Student: The target is Transcriptional regulator PadR-like family protein, from Halorubraceae.

Target sequence: MSTSSMENVEEYVDLSGFQRDILWTIFHADDAVHGLAIKEALEENGYQTVHHGRLYSNLDDLVDAGLVEKGTRDGRTNEYTLTDTATTVLADRQSWERGEI

Starting minibinder: RYMDIVRRPSGSIRAILRPRHISEEIRRIPRSRRKRAVFIDEKGSVVKVIADPSFTYEEVIEIAKKALEERGIEVKRVIILQ

All structures and binding effects here are predicted, not measured.

Would the binder bind better or worse after K48R/Q82S?

Tutor: Neither, it is predicted to be similar, so the baseline stays. On strand 4, K48 hydrogen-bonds to the backbone of target F27 and A29 and forms a salt bridge with target D30. Arginine keeps only the F27 bond. Loop residue Q82 grazes target Q94 and R98, whereas S82 and its neighbour L81 make backbone hydrogen bonds to R98. The gains may offset the losses.

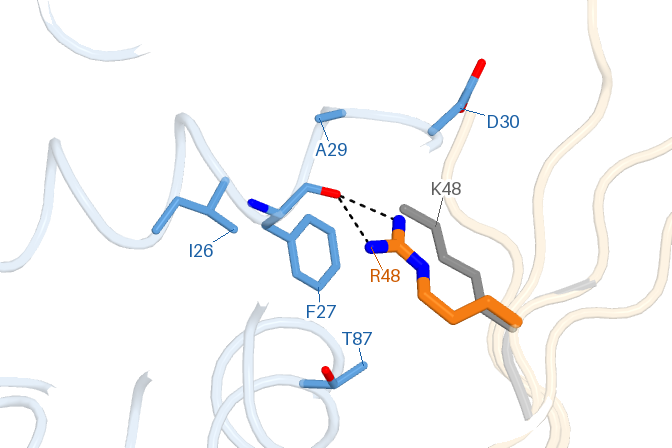
K48R beside target F27, A29 and D30, with the old side chain gray, the new one orange and target residues blue. Here and below, any dashes link polar atoms that lie close in one sampled model; some don't hold up in repeat predictions, and the text doesn't count them.

Student: Briefly: R34Y/V38S and binding?

Tutor: The pair severely impairs predicted binding. In the baseline, loop residue R34 pairs with target D30, and V38 on strand 3 rests against target T87. The variant has no reliable placement. Losing the charge, the nonpolar contact or both could be responsible.

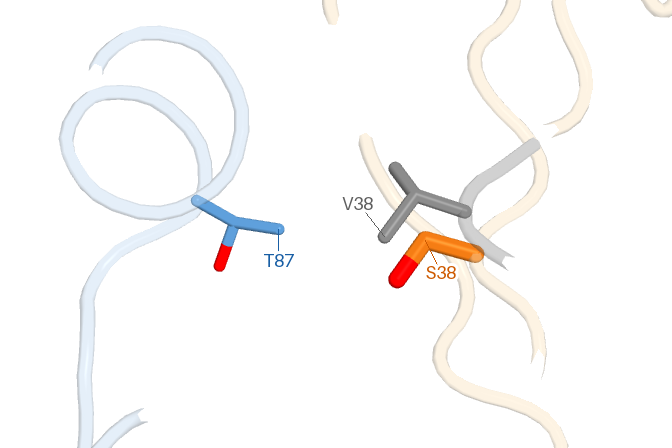
V38S beside target T87.

Student: Is it true that S12A/R14K would leave binding unaffected?

Tutor: Yes, predicted binding is essentially unaffected, and neither edit is kept. Both sit on strand 2, where residue 12 makes no lasting contact either way. R14 touches target D30 and hydrogen-bonds to its backbone; lysine instead forms a salt bridge with target D31, apparently an even trade.

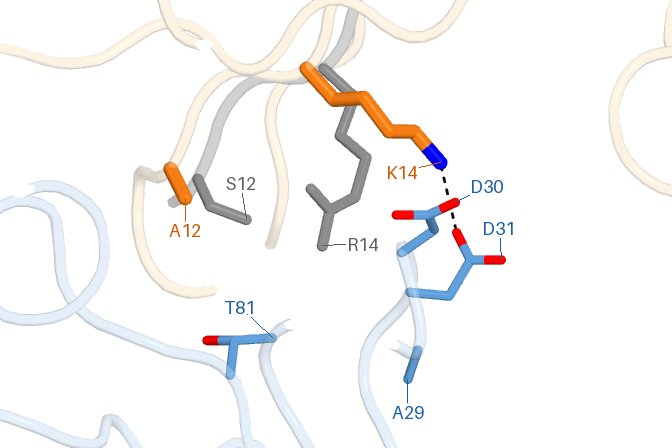
S12A/R14K with target D30, D31 and T81.

Student: If we make V46R/Q82D, do we lose affinity?

Tutor: Yes, predicted affinity falls sharply. V46 on strand 4 nestles against target D84 and T87, with a backbone hydrogen bond to D84, while Q82 is peripheral. No convincing bound arrangement emerges for the variant. A long, charged arginine may fit poorly at 46, but this step doesn't separate the edits.

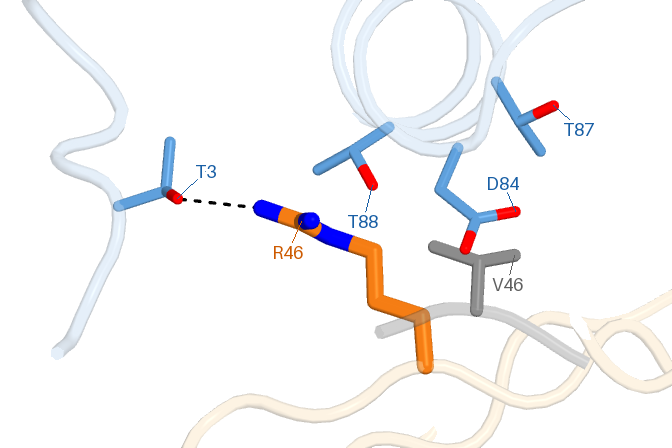
V46R among target D84, T87 and T88.

Student: Would V46L be a step backward for this binder?

Tutor: Yes, modelled binding worsens greatly. Valine's fit against target D84 and T87 gives way to an uncertain placement of the whole binder. Leucine is also nonpolar, so shape probably matters: it is longer and lacks the branching next to the backbone that suits valine to strands.

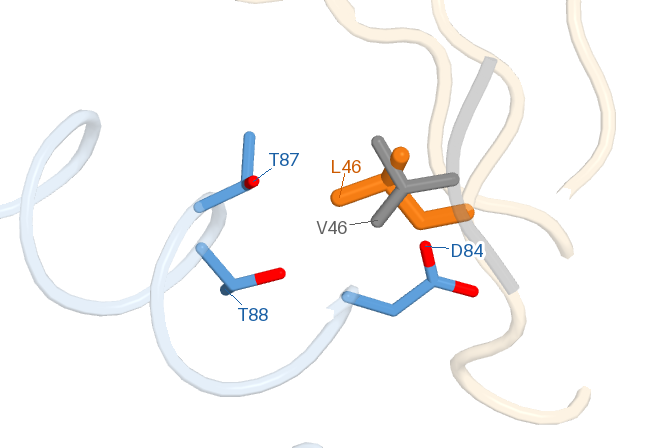
V46L beside target D84, T87 and T88.

Student: Would binding be better or worse after V46H/L81K?

Tutor: Much worse, the predictions say. Histidine puts a polar ring where valine meets target D84 and T87, and lysine puts a charge where loop residue L81 lies against nonpolar target F27 and A91. Either could hurt, and the variant's contacts can't be placed reliably.

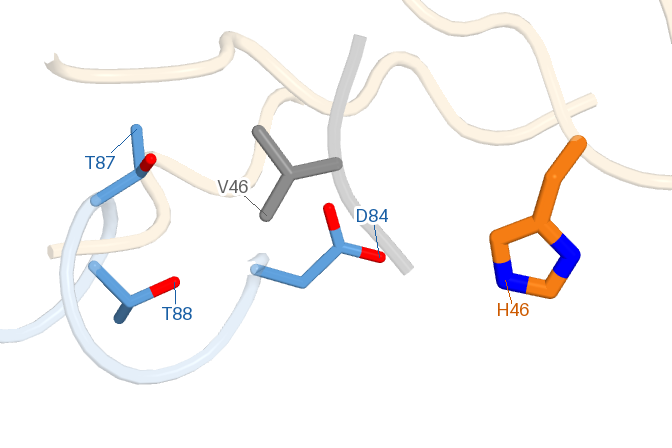
V46H laid onto the baseline's pose, near target D84, T87 and T88.

Student: In brief, what does R8L do to binding?

Tutor: It greatly improves predicted binding and joins the baseline. On strand 1, arginine's salt bridge with target D31 gives way to leucine packing against target D31 and A32. Binder P9 now settles against target G71, T72 and R73, although binder R14 loses its packing with target D30, and binder I80 its backbone bond to target R98. The shorter, nonpolar side chain may let the adjoining loop sit closer.

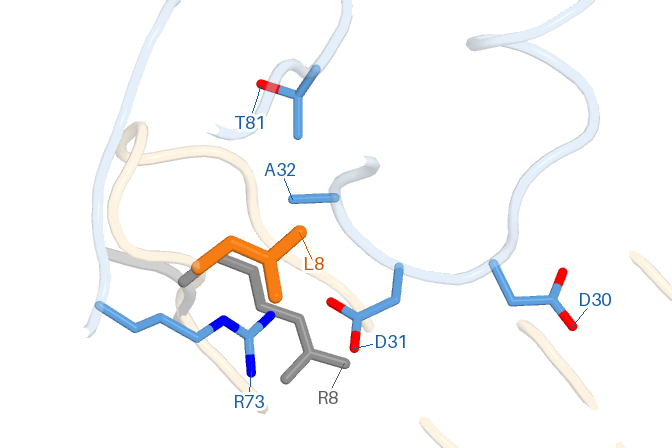
R8L near target D31, A32 and R73.

Student: Would I50M leave binding unaffected?

Tutor: No, binding is expected to drop steeply. Both side chains touch target D30 from strand 4. Elsewhere, binder R31 gains contact with target H28, but P9 leaves target G71 and T72, and binder S10 loses a hydrogen bond to target T81. Flexible methionine may shift how the binder sits, at that loop's expense.

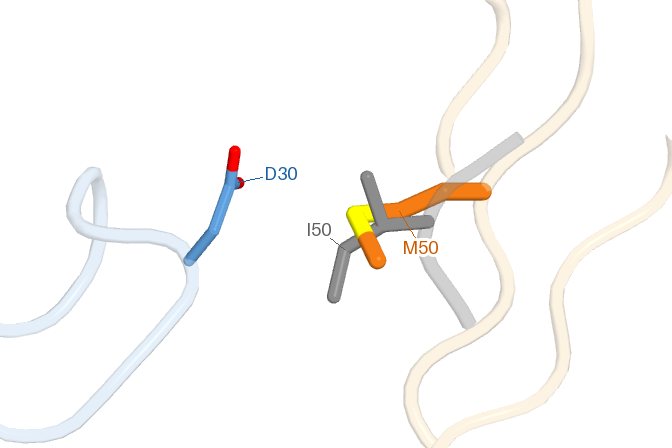
I50M beside target D30.

Student: Do we lose affinity with I16V/S45E?

Tutor: Yes, computed affinity falls a long way. I16 on strand 2 has no stable target contact, and S45 on strand 4 only brushes target D84. The variant finds no dependable position. Glutamate might repel D84, or valine might loosen the binder's fold; the contacts can't decide.

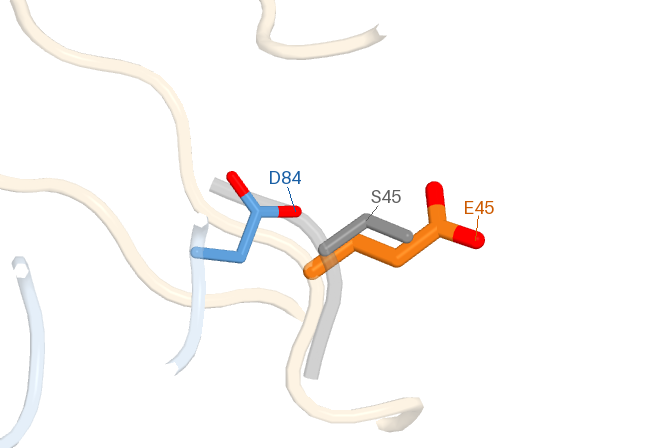
S45E beside target D84.

Student: Would V46A be a step backward?

Tutor: Yes, a large one in predicted binding. Alanine keeps the backbone bond to target D84 and still touches D84 and T87. Binder K48 gains a salt bridge with target D30, while P9 loses contact with target G71. That hardly explains so large a drop, but with leucine also faring badly, the site seems to need valine's size and shape.

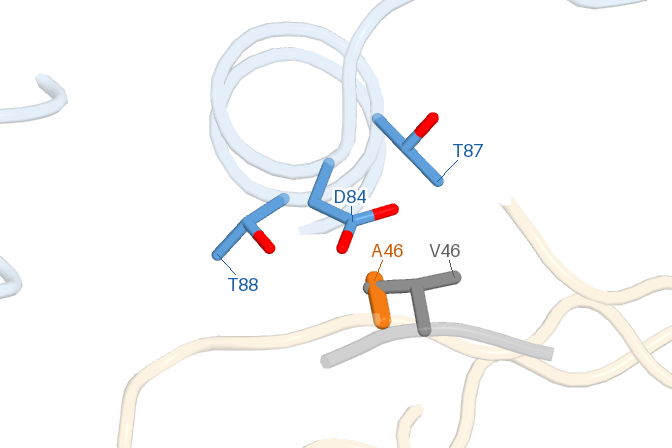
V46A beside target D84, T87 and T88.

Student: Would the binder do better or worse after I80Y?

Tutor: Far worse, by prediction. I80 on strand 5 only skims target Q94 and R98, yet tyrosine leaves the binder without a trustworthy placement. The contacts don't explain it; perhaps the bulky ring disturbs the binder's own packing.

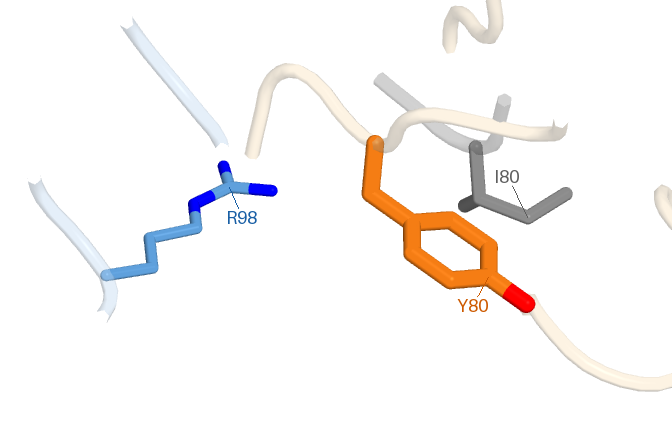
I80Y near target R98.

Student: Briefly: S12A/E74N and binding?

Tutor: Predicted binding improves, and both edits join R8L in the baseline. Going into this step, S12 touches target T81 and hydrogen-bonds to it and to the backbone of target L82. Alanine keeps only the packing, while binder P9 gains contact with target E79. Loop position 74 has no lasting contact before or after. A small nonpolar residue may suit position 12 once it meets the target, which it didn't in the S12A/R14K step, but neither edit can take sole credit.

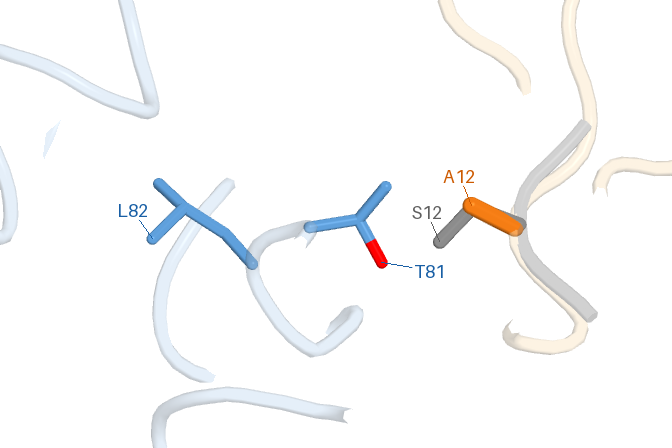
S12A beside target T81 and L82.

Student: Is it true that M3F would leave binding unchanged?

Tutor: No, modelled binding drops. Neither side chain at this strand 1 position steadily touches the target, but binder K48 loses its bond to the backbone of target A29. The effect is presumably indirect.

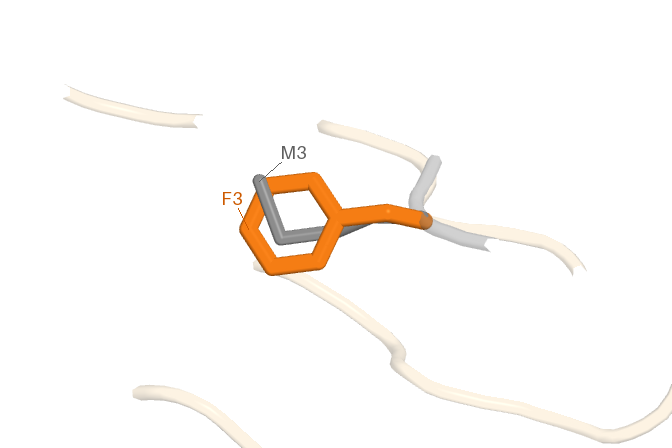
M3F, with no target residue close enough to be drawn.

Student: If we make R36A, do we lose affinity?

Tutor: Yes, predicted affinity falls. R36 on strand 3 forms a salt bridge with target D30, which short, uncharged alanine cannot replace. Binder L81 also loses contact with target A91. Positive charge here seems useful even with binder R34 available to D30.

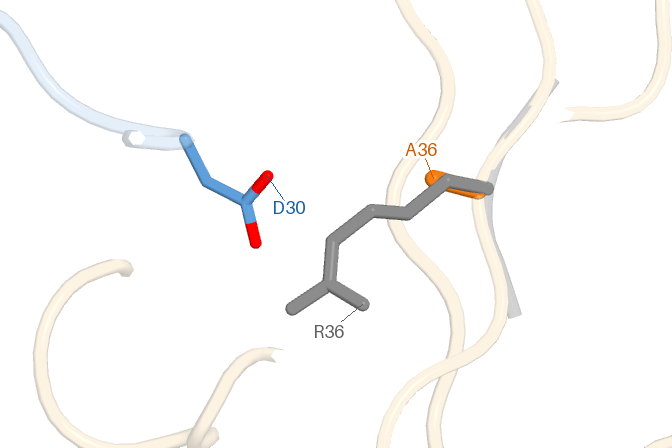
R36A beside target D30.

Student: Would I13L/V46A set this binder back?

Tutor: Yes, computed binding worsens. Residue 13 on strand 2 makes no persistent contact in either form. A46 retains valine's contacts with target D84 and T87, and K48 again gains its salt bridge with target D30. The earlier V46A result makes alanine the likelier cause, though I13L is untested alone.

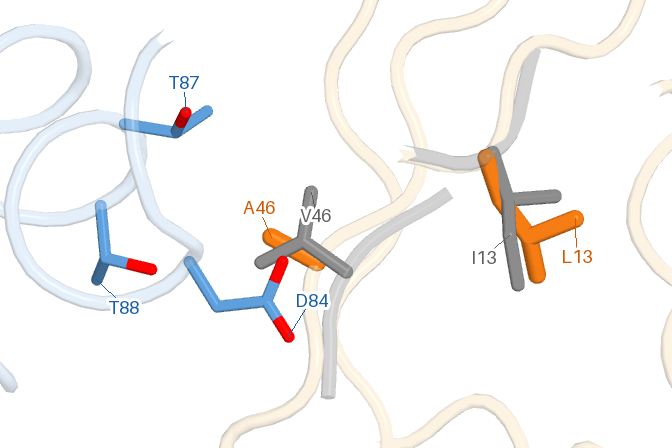
I13L/V46A with target D84, T87 and T88.

Student: Better or worse after I40V/V46A?

Tutor: Worse, according to the predictions. I40 on strand 3 leans on target T88, which the shorter valine scarcely reaches. A46 holds on to target D84 but loses T87, and the regained bridge from K48 to target D30 apparently doesn't compensate.

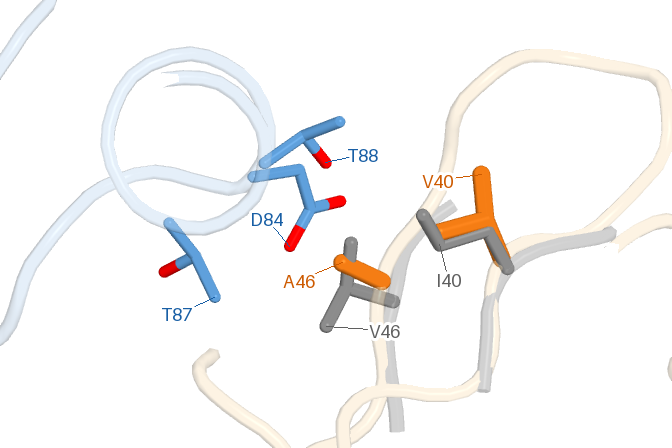
I40V/V46A with target D84, T87 and T88.

Student: Briefly: I40V alone and binding?

Tutor: No real effect is predicted, so the baseline stays. Contact with target T88 fades again, suggesting that it is dispensable and that V46A drives the previous step's loss.

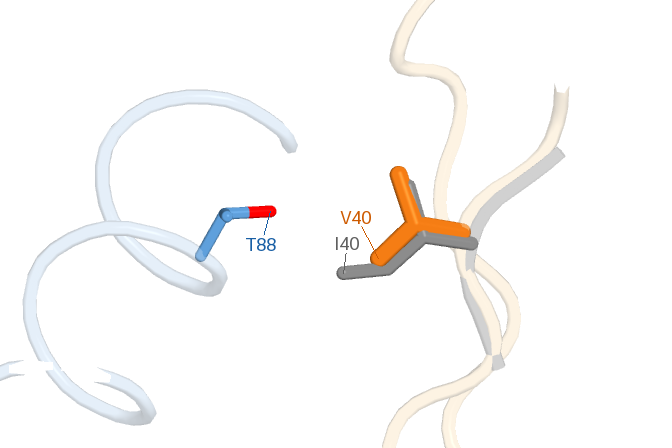
I40V beside target T88.

Student: Which design comes out best overall?

Tutor: The one carrying R8L/S12A/E74N, which has a confidently modelled interface and is predicted to bind far better than the start.

Its sequence: RYMDIVRLPSGAIRAILRPRHISEEIRRIPRSRRKRAVFIDEKGSVVKVIADPSFTYEEVIEIAKKALEERGINVKRVIILQ

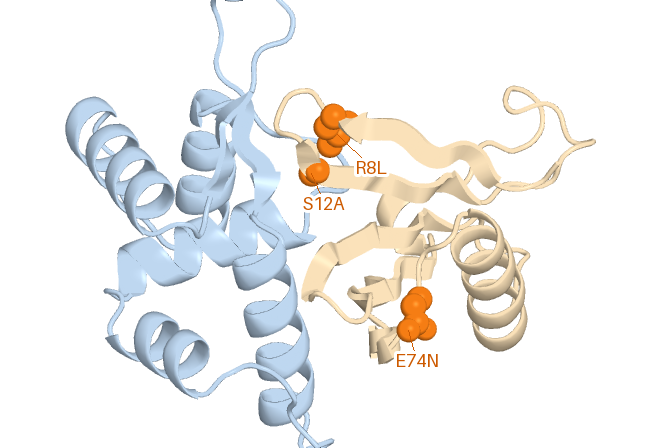
The final complex, with the target pale blue, the binder pale orange and the R8L/S12A/E74N side chains as orange spheres.

Student: So what does this target want from a binder?

Tutor: The predictions favor leucine over arginine at binder position 8, against target D31 and A32, with the neighbouring P9 lying on target G71, T72, R73 and E79. They favor alanine at 12, against target T81, together with asparagine at 74. They also favor valine at 46 against target D84 and T87, and both isoleucine at 50 and a positive arginine at 36 beside target D30.

Binder R34 adds charge near target D30, V38 covers target T87, and L81 gives target F27 and A91 a nonpolar partner, though the evidence for these comes from paired edits. Binder positions 14, 40, 48 and 82 appear to tolerate similar side chains.

The predictions argue against enlarging or shrinking V46, against methionine at 50, and against the aromatic rings tried at 3 and 80, even though those two positions have little or no target contact. More tentatively, they discourage an acidic residue at 45, next to target D84.